Nanobody mutants against quinol monooxygenase YgiN

The target was quinol monooxygenase YgiN from Alphaproteobacteria.

Target sequence: MLILMGHITLAPSDVAEFLADTRDFVANTRKLDGCLFYSIAMDDQASGRVLTVERWKDQDALTAHTQRPEMAEVMGKWMGTIKMDIQKYDASNERDLTN

Starting nanobody, numbered sequentially: DVQLVESGGGLVQAGGSLRLSCAASGFTIRRAHTYWGRQAPGKGREWVSGILADDFPTAYASSVKGRFTISRDNAKNTLYLQMNNLKPEDTALYYCAKQNKDSDELLYWGQGTQVTVSS

Predicted structure:
Amino acid sequence: MLILMGHITLAPSDVAEFLADTRDFVANTRKLDGCLFYSIAMDDQASGRVLTVERWKDQDALTAHTQRPEMAEVMGKWMGTIKMDIQKYDASNERDLTN
Amino acid sequence: DVQLVESGGGLVQAGGSLRLSCAASGFTIRRAHTYWGRQAPGKGREWVSGILADDFPTAYASSVKGRFTISRDNAKNTLYLQMNNLKPEDTALYYCAKQNKDSDELLYWGQGTQVTVSS
Repeated sequence: MLILMGHITLAPSDVAEFLADTRDFVANTRKLDGCLFYSIAMDDQASGRVLTVERWKDQDALTAHTQRPEMAEVMGKWMGTIKMDIQKYDASNERDLTN
Repeated sequence: DVQLVESGGGLVQAGGSLRLSCAASGFTIRRAHTYWGRQAPGKGREWVSGILADDFPTAYASSVKGRFTISRDNAKNTLYLQMNNLKPEDTALYYCAKQNKDSDELLYWGQGTQVTVSS
């Protein structure tokens, strides 16, 4: 299982458009086979900081996601504007918070 | 300090191939988010492809997907763009770039290498 988490930073004036442009992308991503968790959310408006958290079944699921036409569209518009600081982790032994 | 030097551009006929190189210095290419962009005459800069730090997946603009392949050689600290089945609309000045963590600018760009595709 893979966990991705970190921040996307951009000009504060662009954050609302970025979140709006990615809303349907996020909803569609959550429907993918092997997507266990996917969220892009405001963290801090004043610094233009957006939180992202993802869980994927395995690397093949993540790779399939990054190869989607919808990913290319989002990155084609935004890659030159955003700064990504996101790390990937291997995770195992998932259990409920209280166990 | 940070330097990006593109090479491998040239004149090629439609349907041909080129491989662009971007020699990086002043940072470790494996530890950076790196990109190829291009600018045709009279147009704004267009994102082409990106390869993120470590083993993160690659991404492509829809106009080049299936024809272009981004890669890097960490031992040579060099980013590559393999361009196949070139079209006249691929004619542009091609830049490599990295995410700049130490300035107000989000990306740092090289000087560029010209690619001209004749019909």

All structures and binding effects described here were predicted, and none was measured.

The first mutant combined His33 to Phe in CDR1 with Pro57 to Ala in CDR2, and was computed to be about neutral. Phe33 lay against the target's Met84 as the histidine had, while Ala57 gave up the proline's contact with target Thr66. That contact may have been worth little, although the two swaps could also have offset each other. The starting design remained the parent sequence.

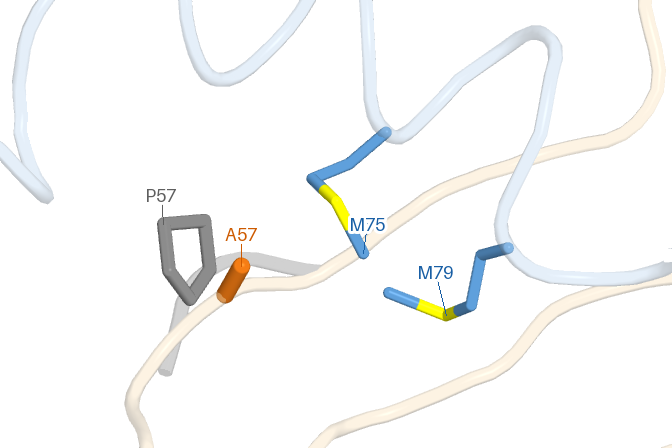
Pro57 to Ala near target Met75 and Met79, with the old binder laid onto the new pose, the old side chain in gray, the new one in orange and target residues in blue. These views use one predicted model apiece and draw its polar contacts as dashes; a bond that most other predictions lack is treated as absent in the text.

Pro57 to Leu, made alone, was expected to help binding greatly. Where the proline had rested on target Thr66, the leucine reached Met71, Met75 and Met79 in the target's helical region, and the neighboring binder residue Phe56 gained a contact with target Leu62. Methionines are flexible and nonpolar, so they probably accommodated the longer, branched side chain well. Removing the proline ring may also have let the loop settle differently. This mutant became the parent sequence.

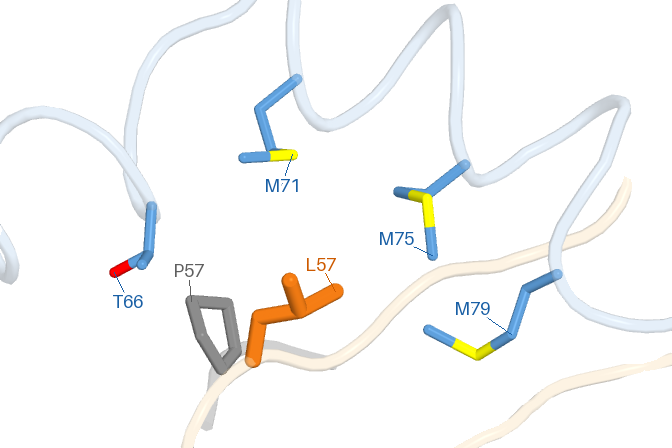
Pro57 to Leu with target Thr66, Met71, Met75 and Met79, the old binder overlaid on the new pose.

In CDR3, Glu105 to Asp was expected to make little difference. Neither acidic residue held a steady contact with the target, so shortening the side chain presumably had little to disturb. The binder's Leu106 picked up a contact with target Ile82 to no evident benefit, and the swap was not kept.

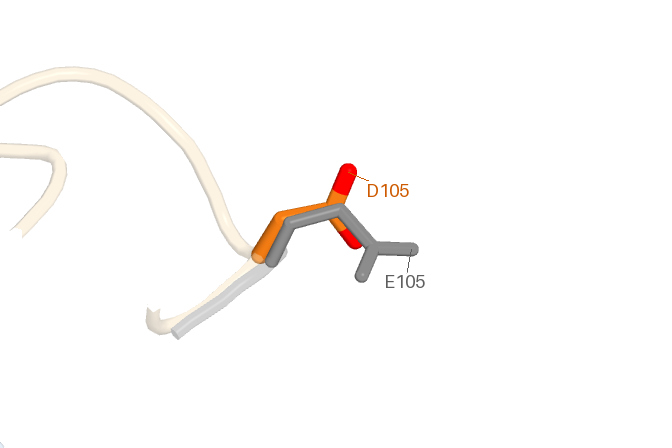
Glu105 to Asp, with no target residue near enough to be drawn.

Leu57 to Phe, paired with Gln99 to Glu in CDR3, was computed to be strongly unfavorable. The phenylalanine still met target Met75 and Met79 but traded Met71 for Thr66. Gln99 had lain against target Lys83 and formed a hydrogen bond to the backbone of Met84, whereas the glutamate only grazed Met84. That lost bond was a plausible cause, though this mutant could not separate the two swaps. Both were dropped.

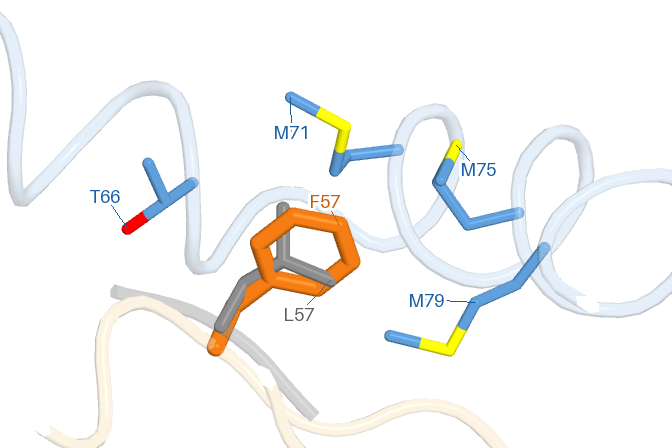
Leu57 to Phe beside target Thr66, Met71, Met75 and Met79.

Together, His33 to Val and Asn100 to Tyr were expected to hurt a great deal. Val33 lost the histidine's light touch on target Met84, while Tyr100 in CDR3 kept its backbone hydrogen bond to target Lys83. The binder's Gln99 moved its bond from the backbone of target Met84 to that of Ile82, Tyr35 gained one to the backbone of target Met79, and Leu106 left target Thr81. This suggested a shifted interface, for which neither swap could be singled out. The parent sequence stood.

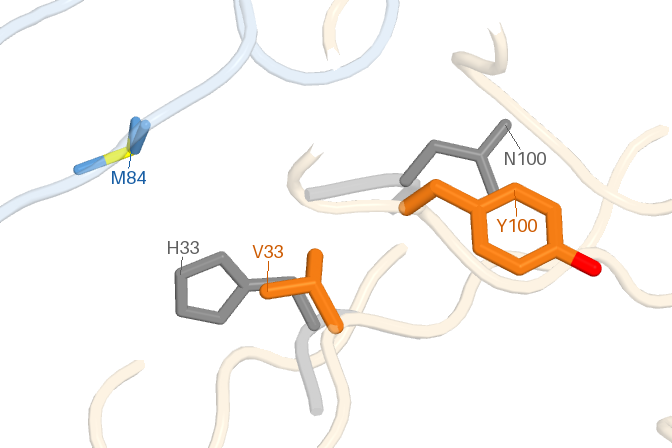
Asn100 to Tyr and His33 to Val, shown with target Met84.

The next mutant carried Leu52 to Tyr in CDR2 and Leu106 to His in CDR3, and was computed to be highly unfavorable. Tyr52 stayed on target Met84 but met Met75 in place of Met79, and His106 lost the leucine's hold on target Thr81 and Lys83. Binder Tyr35 gained target Gly80, but Trp47 parted from target Gly76, Leu57 from target Met79, and Gln99 lost its hydrogen bond to target Met84. More polar rings may have fitted poorly at either leucine site or both, and neither swap was retained.

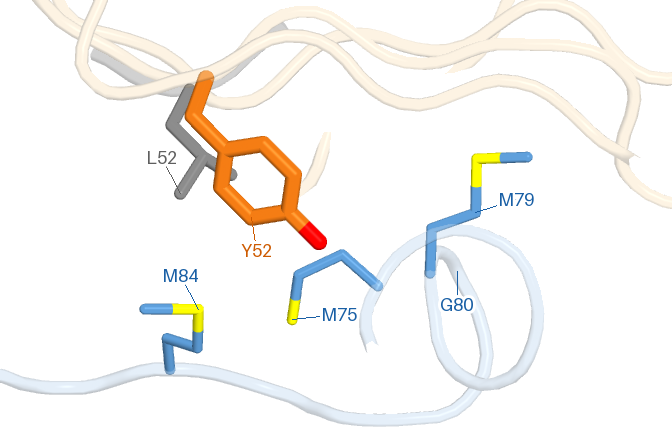
Leu52 to Tyr among target Met75, Met79, Gly80 and Met84.

Thr58 to Gln in CDR2, together with Leu107 to Tyr in CDR3, was computed to be favorable. Position 58 only brushed target Met79 before and after. Leu107 had made no lasting contact, but the tyrosine lay against target Gly80 and hydrogen-bonded to its backbone. Glycine leaves the main chain exposed, which can suit a flat ring with a hydroxyl. The contacts pointed toward Tyr107, though neither swap was tested alone, and both entered the parent sequence.

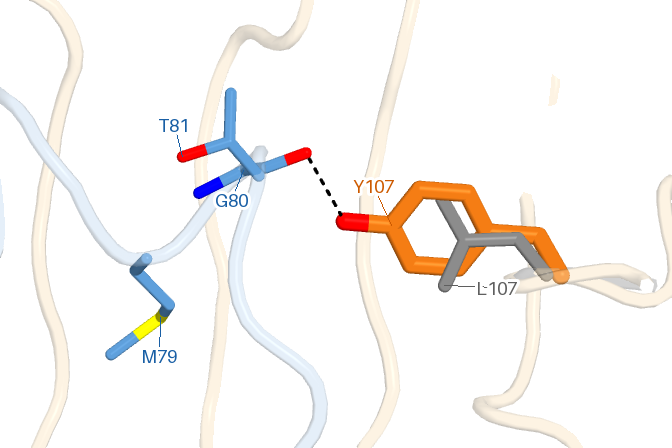
Leu107 to Tyr next to target Met79, Gly80 and Thr81.

Arg30 to Gly in CDR1 was expected neither to help nor to hurt. Neither residue engaged the target in a steady way, which probably explained why a long, charged side chain could be removed with so little effect. The parent sequence kept its arginine.

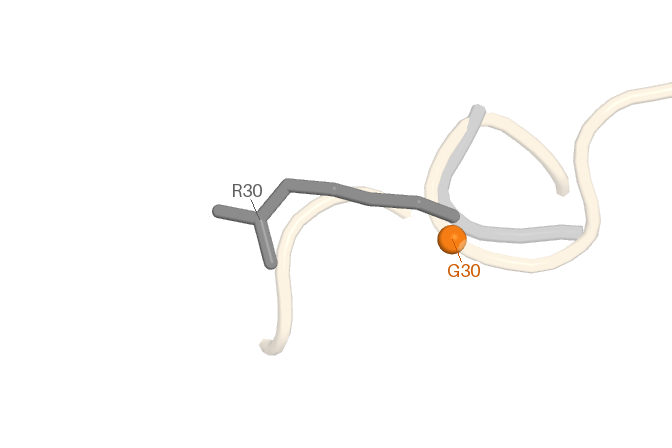
Arg30 to Gly, with no target residue within drawing distance.

Combining Ala59 to Phe in CDR2 with Tyr107 to Gln was expected to hurt badly. Phe59 added target Met71 to the alanine's contacts with Met75 and Met79, but its neighbors lost ground: Leu52 came off target Met79, Phe56 off target Leu4 and Leu57 off target Met71. Gln107 lacked the tyrosine's hydrogen bond and only skimmed target Gly80 and Ile82. Crowding by the new ring, loss of the tyrosine or both could have been responsible, and the mutant was set aside.

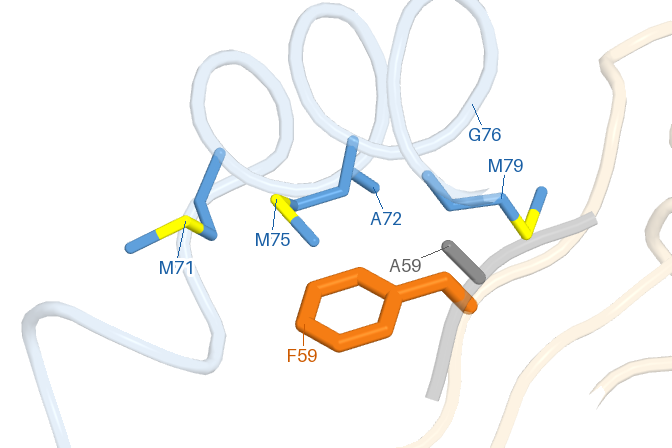
Ala59 to Phe facing target Met71, Ala72, Met75, Gly76 and Met79.

The single CDR3 swap Lys101 to Leu was expected to help. The lysine had made a backbone hydrogen bond to target Lys83, whereas the leucine settled against target Lys83 and Asp85. Binder Glu105 gained a backbone hydrogen bond to Lys83, although Leu57 lost target Met79 and Tyr107 lost its bond to target Gly80. Leucine may have covered the hydrocarbon stem of the target's lysine while removing a like charge from its vicinity. The swap was carried into the parent sequence.

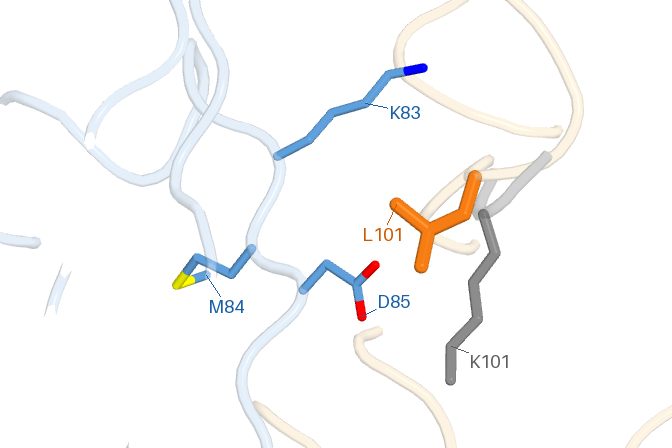
Lys101 to Leu alongside target Lys83, Met84 and Asp85.

At the same position, Leu101 to Val was computed to be unfavorable. Valine made no stable contact with the target, and the return of the Leu57 contact with target Met79 and the Tyr107 bond to target Gly80 did not compensate. Being nonpolar was apparently not enough, and the site seemed to need the extra reach of leucine, which stayed.

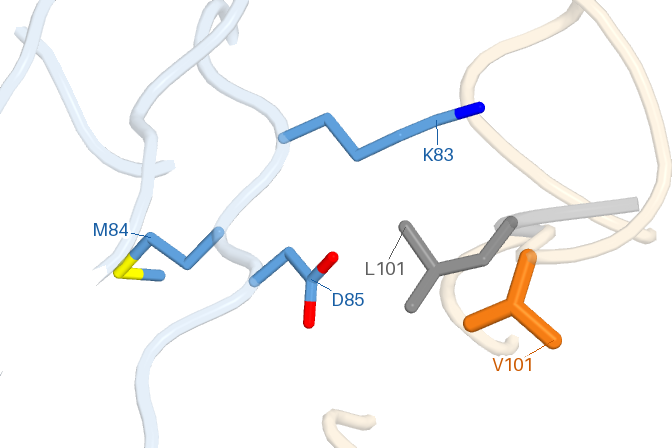
Leu101 to Val alongside target Lys83, Met84 and Asp85.

A mutant with Leu52 to Ala and, in CDR3, Ser103 to Arg was computed to be very unfavorable. Leu52 had spanned target Met79 and Met84, but alanine scarcely reached Met79. Arg103 lost the serine's backbone hydrogen bond to target Lys83, the matching bond from Glu105 went too, and Leu106 slipped off target Thr81. A gap beside the methionines and a disturbed CDR3 were both reasonable explanations. Neither swap was adopted.

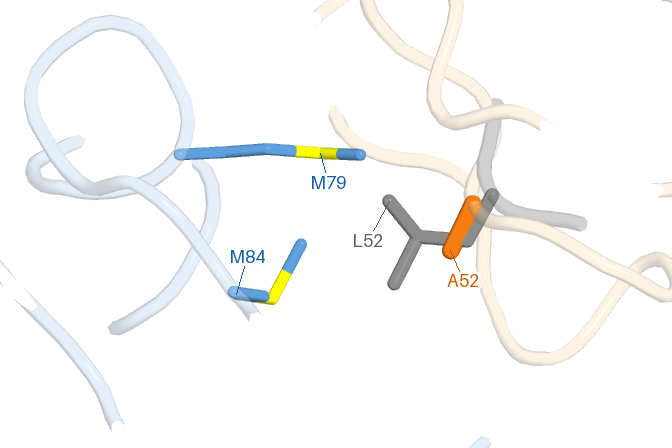
Leu52 to Ala with target Met79 and Met84.

Gln99 to Asp was expected to hurt. Aspartate kept neither the contact with target Lys83 nor the hydrogen bond to the backbone of Met84, although binder Leu57 regained target Met79. The new side chain was both shorter and negatively charged, so either reach or chemistry could have mattered. The parent sequence was unchanged.

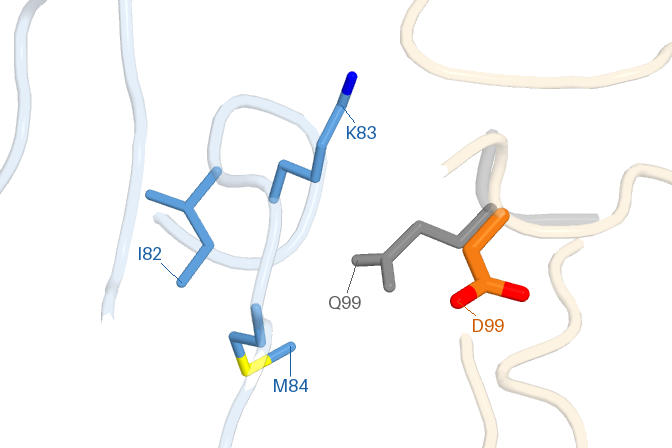
Gln99 to Asp near target Ile82, Lys83 and Met84.

Gln99 to Glu, this time alone, was computed to be unfavorable and was not kept. Leu57 again recovered target Met79, but Glu99 made only glancing contact with target Met84 and none with Lys83, despite their opposite charges. Glutamate matches glutamine in length, so the likelier problem was loss of the neutral amide, which can donate a hydrogen bond. The penalty was smaller than when this swap accompanied Leu57 to Phe, hinting that Phe57 had added harm, though the parent sequence had changed since.

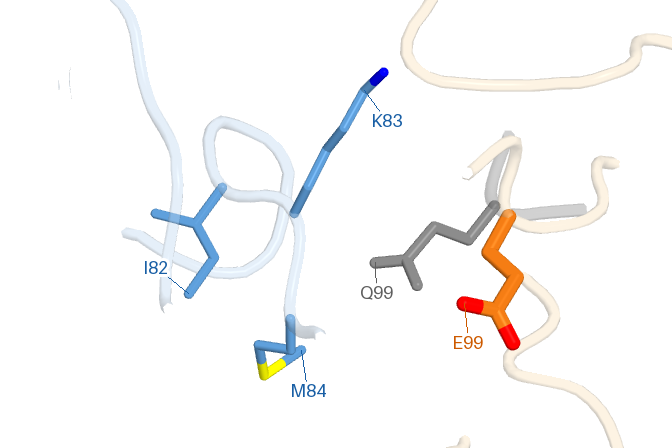
Gln99 to Glu near target Ile82, Lys83 and Met84.

Introducing Gln99 to Trp along with Leu106 to Trp was expected to hurt severely. Trp99 leaned on target Met84 without the hydrogen bond, and Trp106 spread over target Thr9, Leu10, Ile82 and Lys83. Leu57 regained target Met79 and Tyr107 its bond to target Gly80, but Phe56 lost target Leu4, Leu101 lost target Asp85, and Glu105 lost its bond to target Lys83. The bulky rings seemed to gain surface at the expense of a more exact fit. Their separate effects were unknown, and both were discarded.

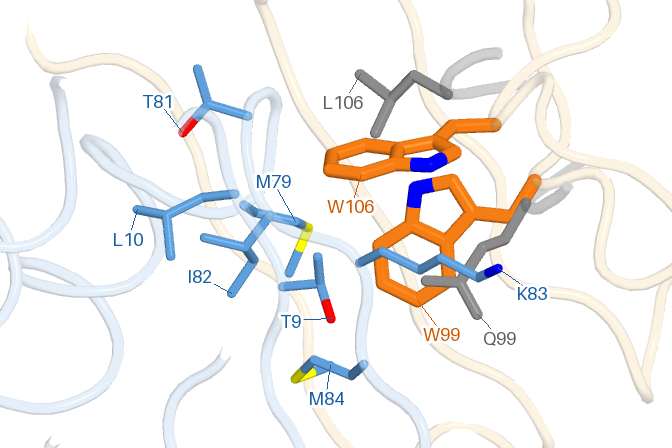
Leu106 to Trp and Gln99 to Trp, with target residues including Thr9, Leu10, Ile82, Lys83 and Met84.

Asn100 to Trp was computed to be roughly neutral. The hydrogen bond to target Lys83 survived, presumably because it came from the binder's backbone and depended little on the side chain. Gln99 added a contact with target Met84 and Tyr107 a hydrogen bond to the backbone of target Met79, but these gains were not reflected in the outcome. Asn100 remained in the parent sequence.

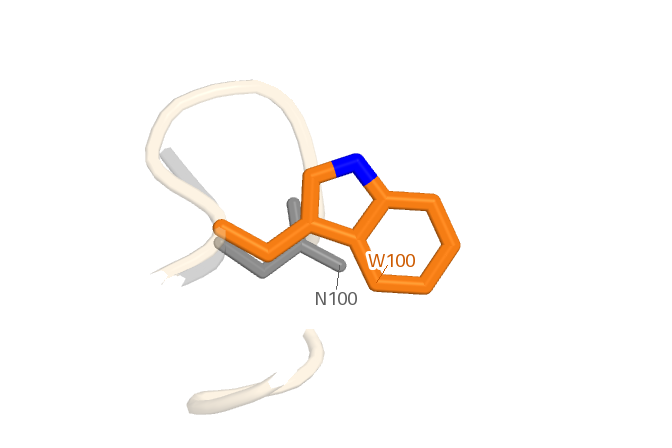
Asn100 to Trp, with no target residue close enough to appear.

Back in CDR2, Leu57 to Asn was computed to be strongly unfavorable. Leucine had nestled against target Met71 and Met75, while asparagine made only faint contact with those residues and Thr66. Since the two side chains are similar in shape, the result suggested that a polar amide was a poor partner for the methionines. Leu57 was retained.

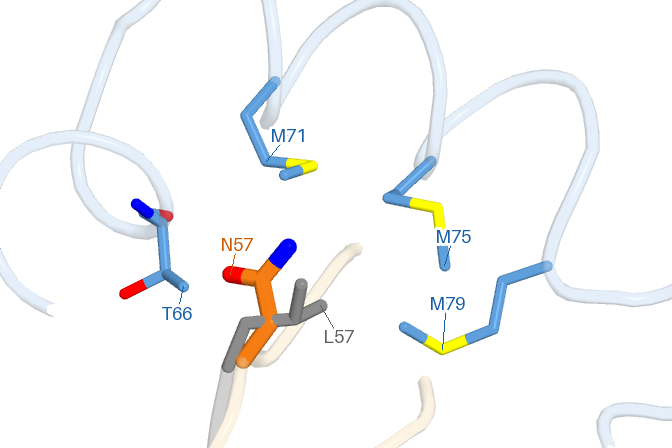
Leu57 to Asn beside target Thr66, Met71, Met75 and Met79.

The best design overall carried Pro57 to Leu, Thr58 to Gln, Lys101 to Leu and Leu107 to Tyr. It was predicted to bind far better than the starting nanobody, and its interface was modelled with confidence.

Final sequence: DVQLVESGGGLVQAGGSLRLSCAASGFTIRRAHTYWGRQAPGKGREWVSGILADDFLQAYASSVKGRFTISRDNAKNTLYLQMNNLKPEDTALYYCAKQNLDSDELYYWGQGTQVTVSS

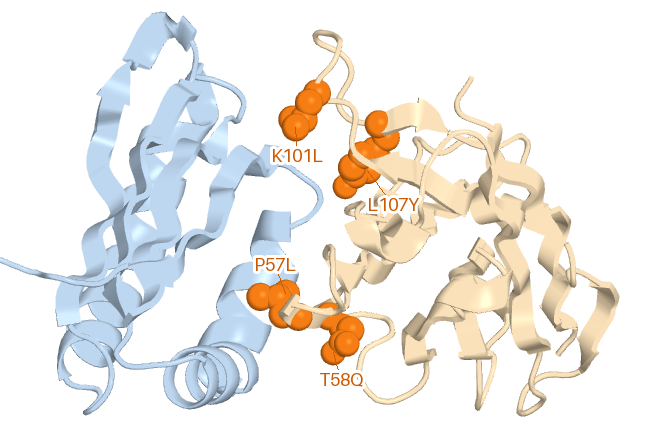
The whole final complex, with the target in pale blue, the binder in pale orange and side chains that differ from the start as orange spheres.

The predictions favored a binder that covered the target's Met71, Met75, Met79 and Met84 with nonpolar side chains of moderate size. Leucine at binder position 57 had the clearest support, outperforming both proline and asparagine in single swaps. Binder His33, Tyr35, Trp47, Leu52 and Ala59 completed that surface, while Phe56 reached target Leu4, Leu62 and Thr66.

Along the target strand from Lys83 to Asp85, the predictions favored glutamine at binder position 99 for its hydrogen bond and leucine at 101 for its reach. Backbone hydrogen bonds from binder positions 100, 103 and 105 held target Lys83, and Leu106 lay across it and Thr81. The binder's Gln58 and Tyr107 were favored as a pair, although neither was among the final design's steady contacts. The changes to avoid were an acid at 99, a polar residue such as asparagine at 57 and a shorter side chain at 101. Evidence from double swaps, and so less certain, also argued against replacing Leu52 or Leu106 and against large rings at 57, 59 or 99.